Designing a minibinder against the addiction module toxin RelE

The target is the addiction module toxin RelE from Desulfitobacteriaceae.

Target sequence: MRFYKGWNIIKIKYKNKKIQKQCTDYCLAKKDFGVQVAEKLFSLIEFINNACNLNDVAVIPTHHLHPLHGARNGEFSLDLGRRLGWRLIVIPLNDEGNKWDTNDISIIYKSTSVILVLEVSNHYE

Starting binder sequence: MIKIILEFIKKVRELLKKGDIDEAEKIVEELMEEFKKYANKDDEKSRGIFLMLNYIRDELKKAKKDEESKKEFMKVMAKMLMNIYRRLKKAQQ

The predicted pose of the binder on its target:
């Protein structure tokens, strides 16, 4: 397969205007999260914008892409830099724009072309 | 010029296909220096490309230390470089 043909590229949606601005306005991200987290956030966003599917994101160990459980079922975490303690929380969406109803991570990673960004989170104390 | 940057990207992609991580990483560093000259202004889109190049350089350095599971990793890095190539070529017009 040639790289130069049309690509399926992950499209990014945002839960609300606040998170959208935080992920698209670099100056605001630096103000809200600090320079280091903002750099990692924008690098990750650029990576996702150039990825064909979530499997491309998952095969890079630095991202530590993994599902959350319990009350956060259907949500996935991505690291924003080793030892920074910040994470990007996303929901992979199926072709209908809903959470996947399968438990098969391989299907979700290979078939997701749209994600919903929920938040940039620092949950350590 | 942008032609030099595009040729560096092609060269890195070829090196990644051969599995020559050491040379690929060296050329990515040269590419980053050339891109700084090309992107003199504080441009948001140029920042995105530089951040991605810096990410690729850092991941290649890690891959040099850990020889496992290289094929999918190299394939993803080559995809990222081709996307950068396309964006730069489109901006040239």

All structures and changes in binding described here are computed, not measured.

Q: Were the binder to carry Arg47→Lys, how would it fare against the template, meaning the best design so far?

A: Likely worse. Arg47, in the binder's third helix, rests against the target's Tyr26, whereas the lysine variant cannot be placed reliably on the target. Lysine keeps the positive charge, so arginine's longer reach or flat guanidinium group may be what matters.

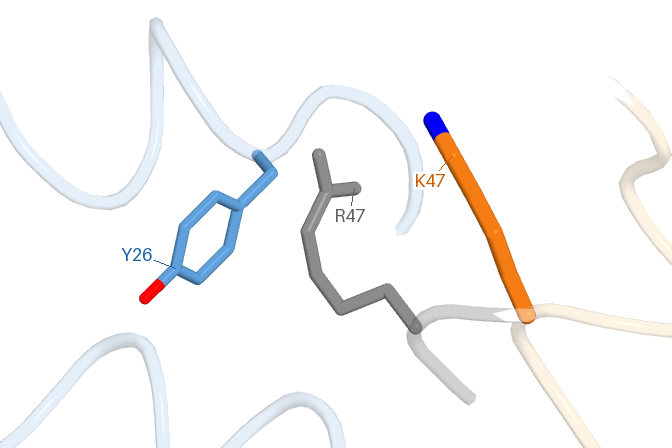
Arg47→Lys beside the target's Tyr26, with the old side chain gray, the new one orange and target residues blue. Only one of the repeated predictions is pictured each time, with dashes for its possible hydrogen bonds; only those that persist from model to model count as bonds in the text.

Q: How does the Leu51→Ala variant bind compared with the template?

A: It is predicted to bind more weakly. Leu51, in the third helix, lies against the target's Glu39 and Phe42. With alanine the binding position becomes uncertain, probably because a methyl group covers too little of the phenylalanine ring.

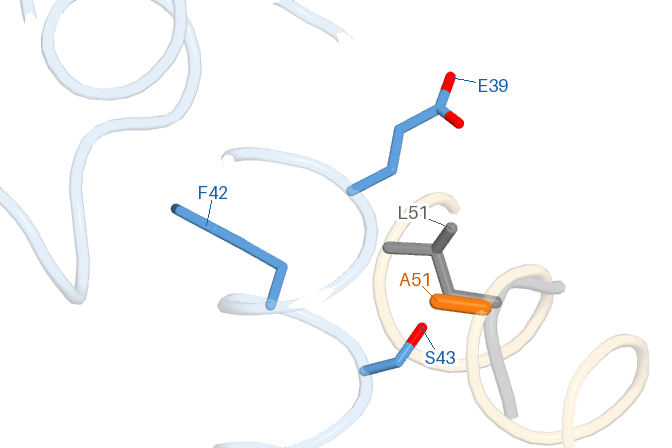
Leu51→Ala with the target's Glu39, Phe42 and Ser43.

Q: Is Arg47→Gln worth making in the binder?

A: Probably not; binding is predicted to fall. Glutamine is shorter than the arginine that meets the target's Tyr26, and no dependable complex emerges. Neither a charged nor a neutral polar substitute stands in for arginine, which again suggests a role for its shape.

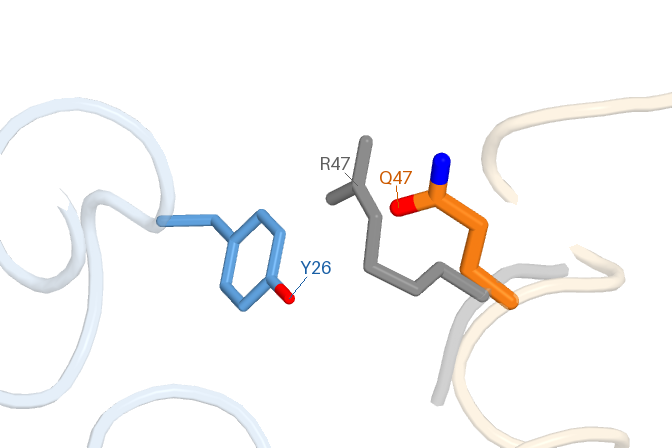
Arg47→Gln near the target's Tyr26.

Q: How would a binder carrying Met52→Lys/Met80→Val fare?

A: Likely worse than the template. Met52, in the third helix, touches the target's Glu46 and Phe47, while Met80, in the fourth, touches its Phe47 and Asn50. The variant's placement is unclear. Flexible, nonpolar methionines suit an aromatic ring, and either the added charge or the shorter, branched valine could spoil the fit.

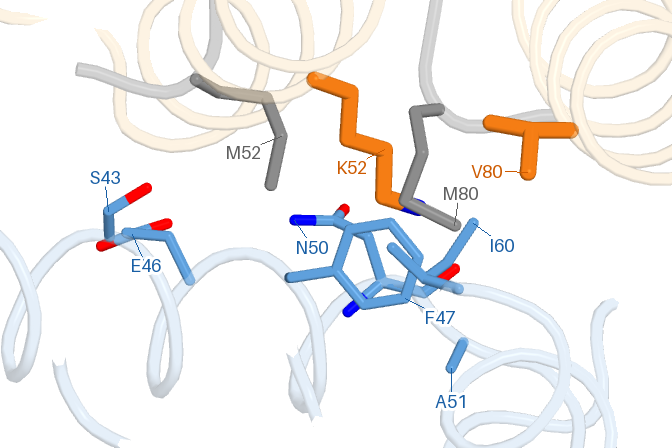
Met52→Lys/Met80→Val with the target's Glu46, Phe47 and Asn50.

Q: How does the Lys79→Leu/Asn83→Tyr variant compare with the template?

A: Weaker binding is predicted. In the binder's fourth helix, Lys79 touches the target's Cys52 and forms a salt bridge with its Asp56, and Asn83 hydrogen-bonds to the target's Asn50, backbone included. The variant has no trustworthy placement. Leucine cannot form a salt bridge and tyrosine may be too long for asparagine's bonds, so either could be responsible.

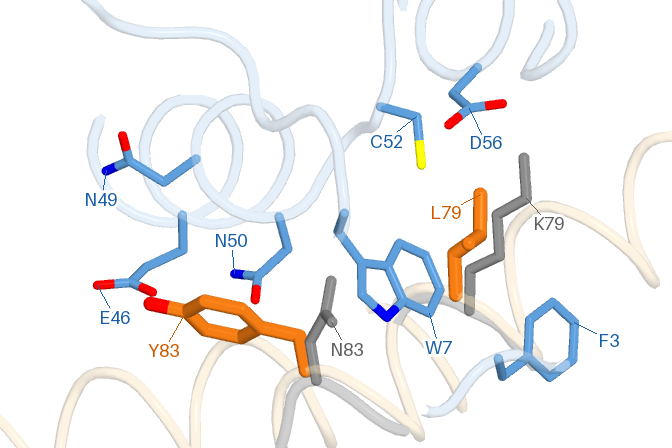
Lys79→Leu/Asn83→Tyr laid onto the earlier design's pose, with the target's Asn50, Cys52 and Asp56.

Q: What about Ser69→Ala for the binder: is it worth it?

A: Probably, yes. A gain in binding is predicted, and this variant becomes the template. Neither residue at this fourth-helix position keeps steady contact with the target, so contacts do not explain the gain. Alanine favors helices more than serine does and may steady the binder's fold.

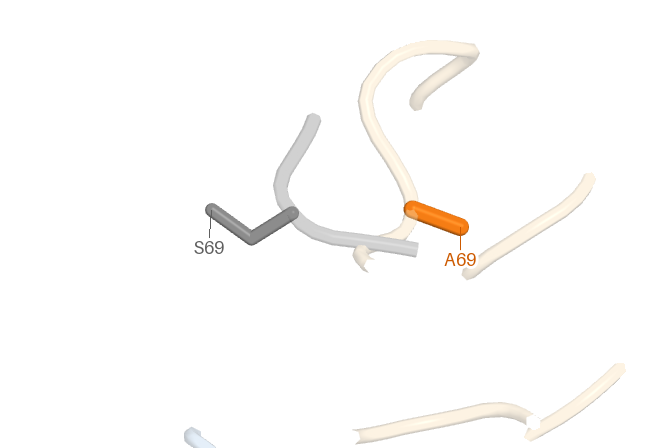
Ser69→Ala, with the old binder laid onto the new pose and no target residue close enough to draw.

Q: Were the binder to carry Asn54→His/Glu59→Tyr, how would it fare?

A: Likely worse than the template. Both sit in the third helix, where Asn54 grazes the target's Glu39 and Glu59 hydrogen-bonds to its Thr62. The variant cannot be positioned with confidence. The two rings may be awkward replacements for slimmer polar side chains, though their effects cannot be separated.

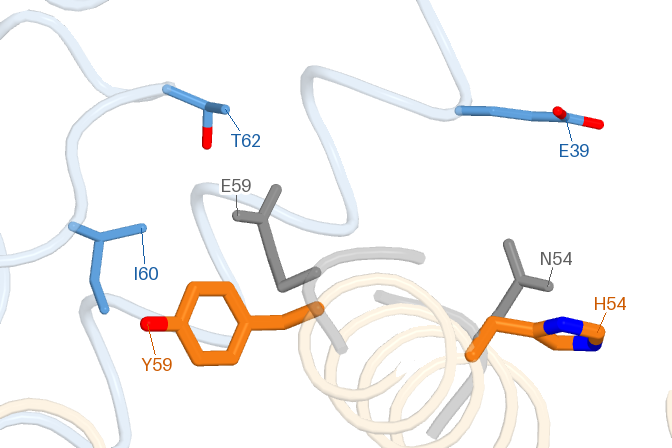
Asn54→His/Glu59→Tyr with the target's Glu39, Ile60 and Thr62.

Q: How does the Val76→Ala/Asn83→Tyr variant bind relative to the template?

A: Much more weakly, the prediction says. Val76, in the fourth helix, nestles among the target's Phe47, Asp56, Val59 and Ile60, and the binder's Asn83 bonds to the backbone of the target's Asn50. No reliable complex is found. Alanine probably underfills a largely hydrophobic site. Tyr83 has now appeared in two weaker variants, but never alone.

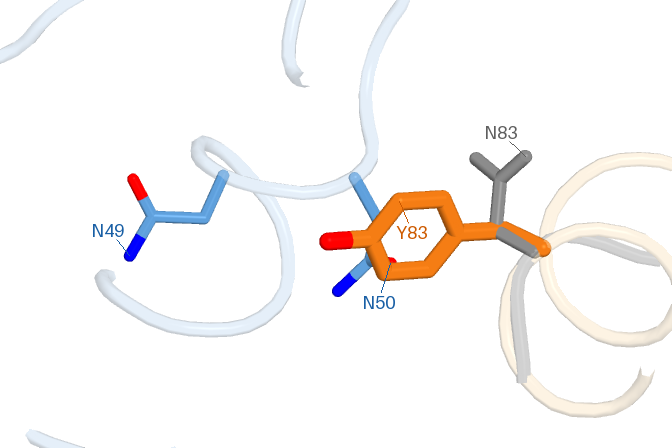
Asn83→Tyr near the target's Asn49 and Asn50, with the variant laid onto the earlier design's pose.

Q: Is Glu59→Gln/Lys90→Tyr worth adopting?

A: Not for binding; little change is expected, and the template stays. The binder's Gln59 keeps the hydrogen bond to the target's Thr62, which apparently needs no negative charge. In the fourth helix, Tyr90 reaches the target's Phe3, where lysine had no steady partner. However, the binder's Lys62 loses its bond to the target's Thr62 and nears the like-charged Lys40, so gains and losses may cancel.

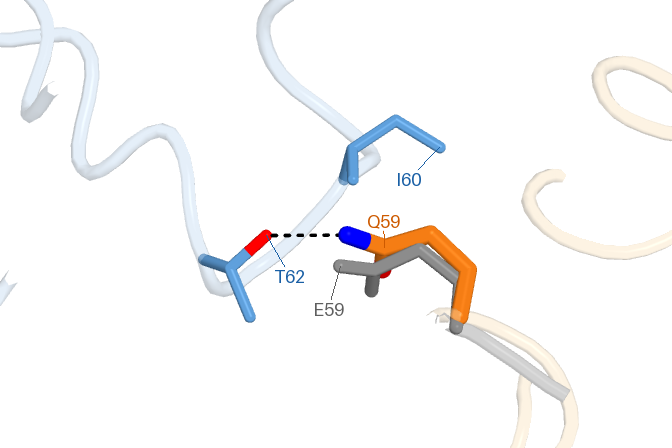
Glu59→Gln with the target's Ile60 and Thr62.

Q: How would the binder fare with Gly48→Tyr/Met52→Val?

A: Likely far worse than the template. In the third helix, Gly48 just brushes the target's Glu46, and Met52 lies against its Glu46 and Phe47. The variant's position is unresolved. A large ring in place of glycine may crowd the interface, while valine lacks methionine's reach and is less comfortable in a helix.

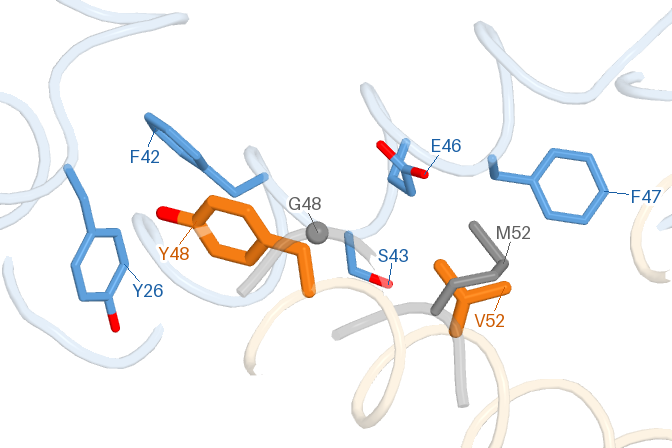
Gly48→Tyr/Met52→Val with the target's Phe42, Glu46 and Phe47.

Q: How does the Gly48→Ala/Arg87→Leu variant compare with the template?

A: It is predicted to bind about as well, and is not kept. The binder's Ala48 touches the target's Met1 and Phe3, so a small side chain seems to fit. In the fourth helix, Leu87 trades arginine's salt bridge with the target's Glu46 for contact with its Phe3. The binder's Arg47, Lys62 and Asn83 also lose contacts, perhaps offsetting the new nonpolar ones.

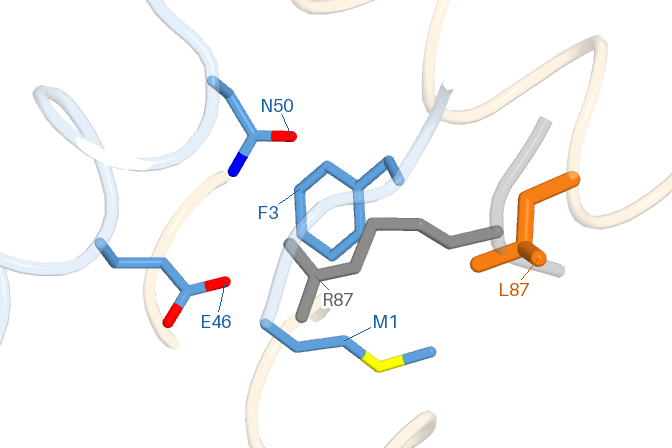
Arg87→Leu with the target's Met1, Phe3, Glu46 and Asn50.

Q: Would Val76→Asn/Lys79→Val be worthwhile for the binder?

A: Probably not; binding is predicted to fall sharply, and the variant has no dependable placement. Asparagine puts a polar amide where the binder's Val76 met the target's Phe47, Val59 and Ile60, and valine removes the salt bridge from the binder's Lys79 to the target's Asp56. Both fourth-helix positions plausibly end up with chemistry their partners do not suit.

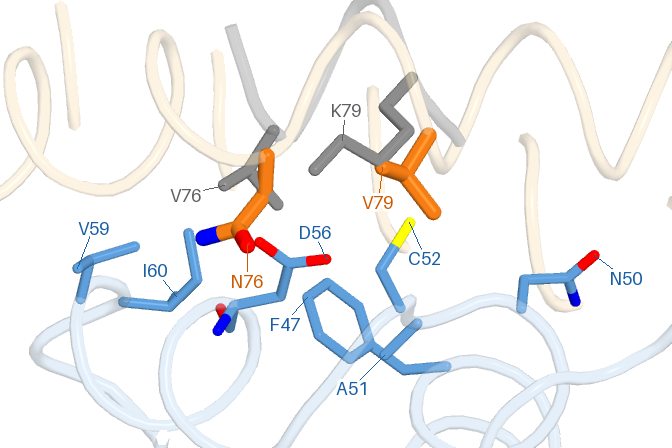
Val76→Asn/Lys79→Val laid onto the earlier design's pose, with the target's Phe47, Asp56, Val59 and Ile60.

Q: Were the binder to carry Leu51→Trp/Glu72→Ile, how would it fare?

A: Likely far better, and this pair is carried into the template. Where the binder's Leu51 touched the target's Phe42, tryptophan spans Tyr26, Glu39 and Phe42. In the fourth helix, Glu72 met the target's Val59, and isoleucine extends that to Ile60 and Pro61. Both changes plausibly bury more nonpolar surface, though neither can be credited alone.

The binder also shifts. Its loop residue Asn40 now touches the target's Tyr26 and Cys27 and bonds to the Tyr26 backbone. Meanwhile the binder's Arg47, Glu59 and Phe73 let go of the target's Tyr26, Thr62 and Ile60, respectively, so those pairings seem dispensable in this arrangement.

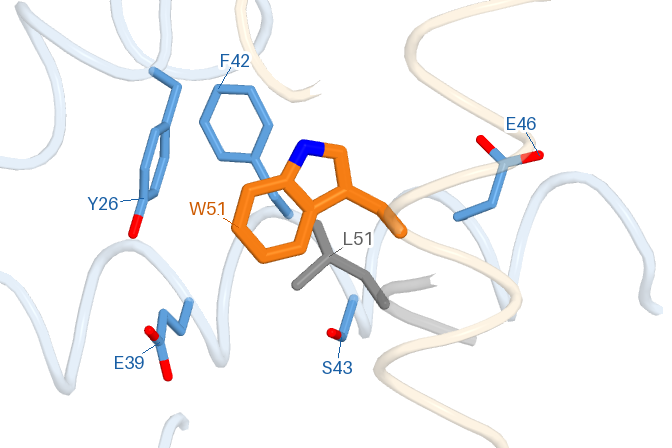
Leu51→Trp with the target's Tyr26, Glu39, Phe42, Ser43 and Glu46.

Q: How does the Lys18→Glu variant bind compared with the template?

A: About the same, by prediction, so the template is unchanged. This first-helix position has no lasting contact with the target as either residue, which is probably why reversing its charge matters so little.

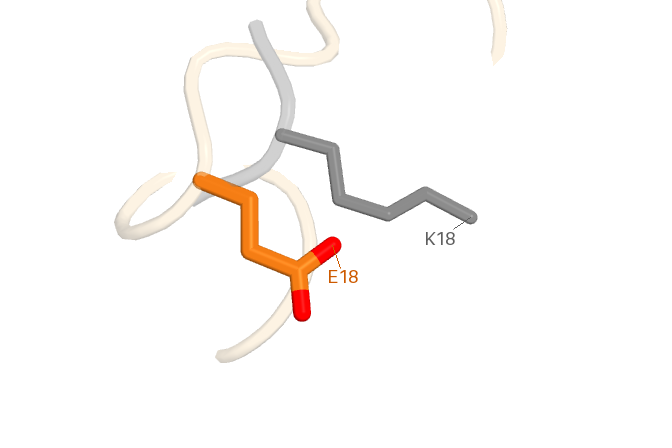
Lys18→Glu, with no target residue close enough to draw.

Q: Is Lys79→Arg/Leu81→Tyr worth making?

A: Probably, yes. A large gain in binding is predicted, and the variant becomes the template. The binder's Arg79 keeps lysine's salt bridge to the target's Asp56 and adds contact with its Trp7 and Cys52. Position 81, also in the fourth helix, has no steady target partner before or after. Arginine's broader charged tip is the more visible explanation, but an indirect effect of tyrosine remains possible.

Elsewhere, the binder's Trp51 gains the target's Ser43, its Met52 gains Asn50, and its Asn83 bonds to the backbone of the target's Ala51. The binder's Asn40 slips off the target's Cys27.

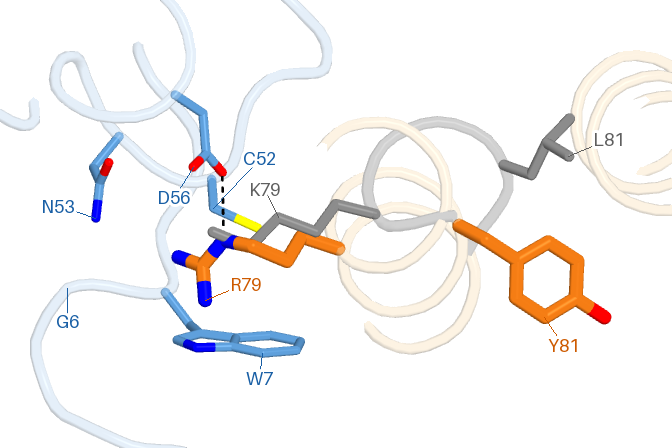
Lys79→Arg/Leu81→Tyr with the target's Trp7, Cys52 and Asp56.

Q: How would a binder with Met52→Thr/Asp58→Gln fare?

A: Likely worse than the template. Both are in the third helix. Threonine exchanges methionine's packing against the target's Glu46 and Asn50 for a hydrogen bond to Asn50. Glutamine gives up aspartate's salt bridge with the target's Lys40 and only skims that area. The new bond, and a contact between the binder's Ile72 and the target's Pro61, apparently do not make up for the losses.

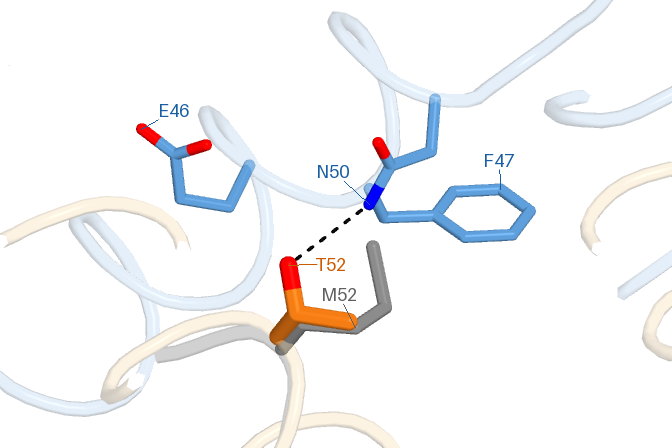
Met52→Thr with the target's Glu46, Phe47 and Asn50.

Q: How does the Arg79→Glu variant bind relative to the template?

A: It is predicted to bind far more weakly. Glutamate loses the contacts with the target's Trp7 and Cys52 and replaces the salt bridge to its Asp56 with two neighboring negative charges. The binder's Trp51 also loses the target's Ser43 and Glu46, although its Arg86 gains Trp7. As a lone substitution, this is the clearest sign that position 79 favors positive charge.

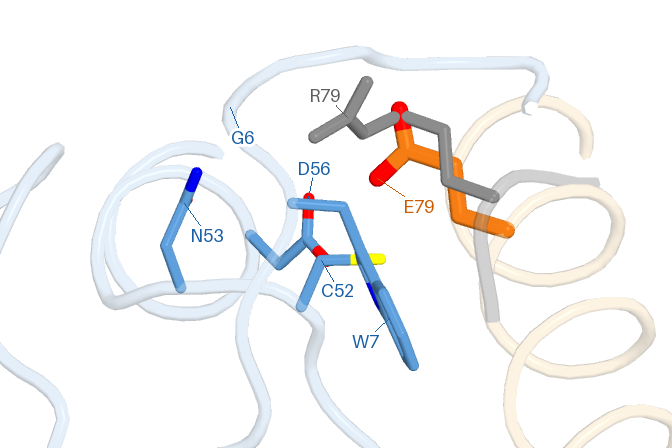
Arg79→Glu with the target's Trp7, Cys52 and Asp56.

Q: What about Val76→Tyr/Arg86→Tyr: is it worth it?

A: Probably not; a steep drop in binding is predicted. In the binder's fourth helix, Tyr76 keeps the target's Ile60 but swaps Phe47 for Val59, and Tyr86 lies against the target's Tyr4 and Trp7, where arginine only grazed Trp7. The binder's Arg87 gains a salt bridge to the target's Glu46, but its Trp51 and Met52 lose contact with that residue. Tyrosine may be too bulky for valine's site, disturbing the neighboring helix.

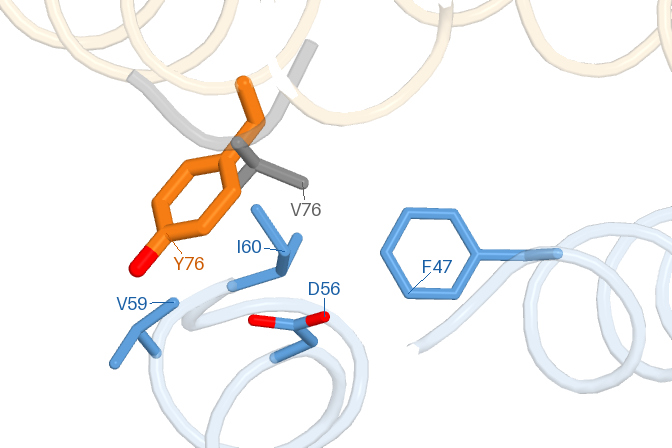
Val76→Tyr with the target's Phe47, Asp56, Val59 and Ile60.

Q: Were the binder to carry Glu44→Arg/Ile84→Trp, how would it fare?

A: Likely worse than the template. In the third helix, Glu44 lightly touches the target's Asn49, while arginine finds no steady partner. In the fourth, Trp84 hydrogen-bonds to the target's Asn50, against which isoleucine rested. The binder's Met80 loses the target's Phe47 and its Arg87 loses Ile9, so the large ring may be displacing its neighbors, though Arg44 could also contribute.

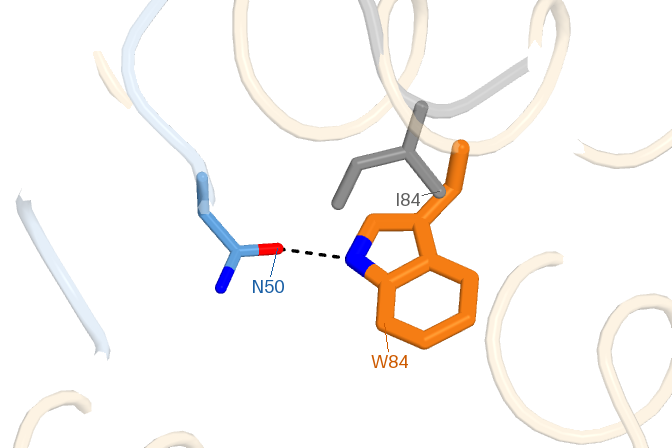
Ile84→Trp with the target's Asn50.

Q: Which design comes out best overall?

A: The one carrying Leu51→Trp/Ser69→Ala/Glu72→Ile/Lys79→Arg/Leu81→Tyr. It is predicted to bind far better than the starting design, and its modelled interface is a confident one.

Final binder sequence: MIKIILEFIKKVRELLKKGDIDEAEKIVEELMEEFKKYANKDDEKSRGIFWMLNYIRDELKKAKKDEEAKKIFMKVMARMYMNIYRRLKKAQQ

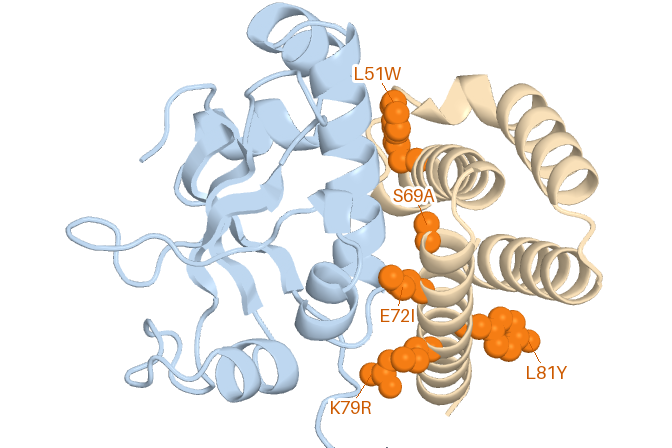
The whole final complex, with the target pale blue, the binder pale orange and side chains that differ from the start as orange spheres.

Q: What does this target want from a binder?

A: The predictions favor a nonpolar center edged with matched charges and hydrogen bonds, carried by the binder's third and fourth helices. They favor a large aromatic at binder position 51, over the target's Tyr26 and Phe42, and a compact hydrophobe at 76, against its Phe47 and Ile60. The best design also has methionines at 52 and 80 around the target's Glu46, Phe47 and Asn50, and isoleucine at 72 against its Val59.

Among polar positions, they favor arginine at 47, and at 79 a positive side chain, seemingly best arginine, facing the target's Asp56. The best design keeps Asn83 for bonds to the target's backbone, Asp58 opposite the target's Lys40, and Tyr55 and Lys62 bonded to the target's His63 and Thr62.

The predictions most clearly disfavor negative charge at binder position 79, alanine at 51, and lysine or glutamine at 47. Evidence from paired substitutions also cautions against shrinking, enlarging or adding polarity to Val76, replacing the methionines, and placing bulky rings at 48, 83 or 84.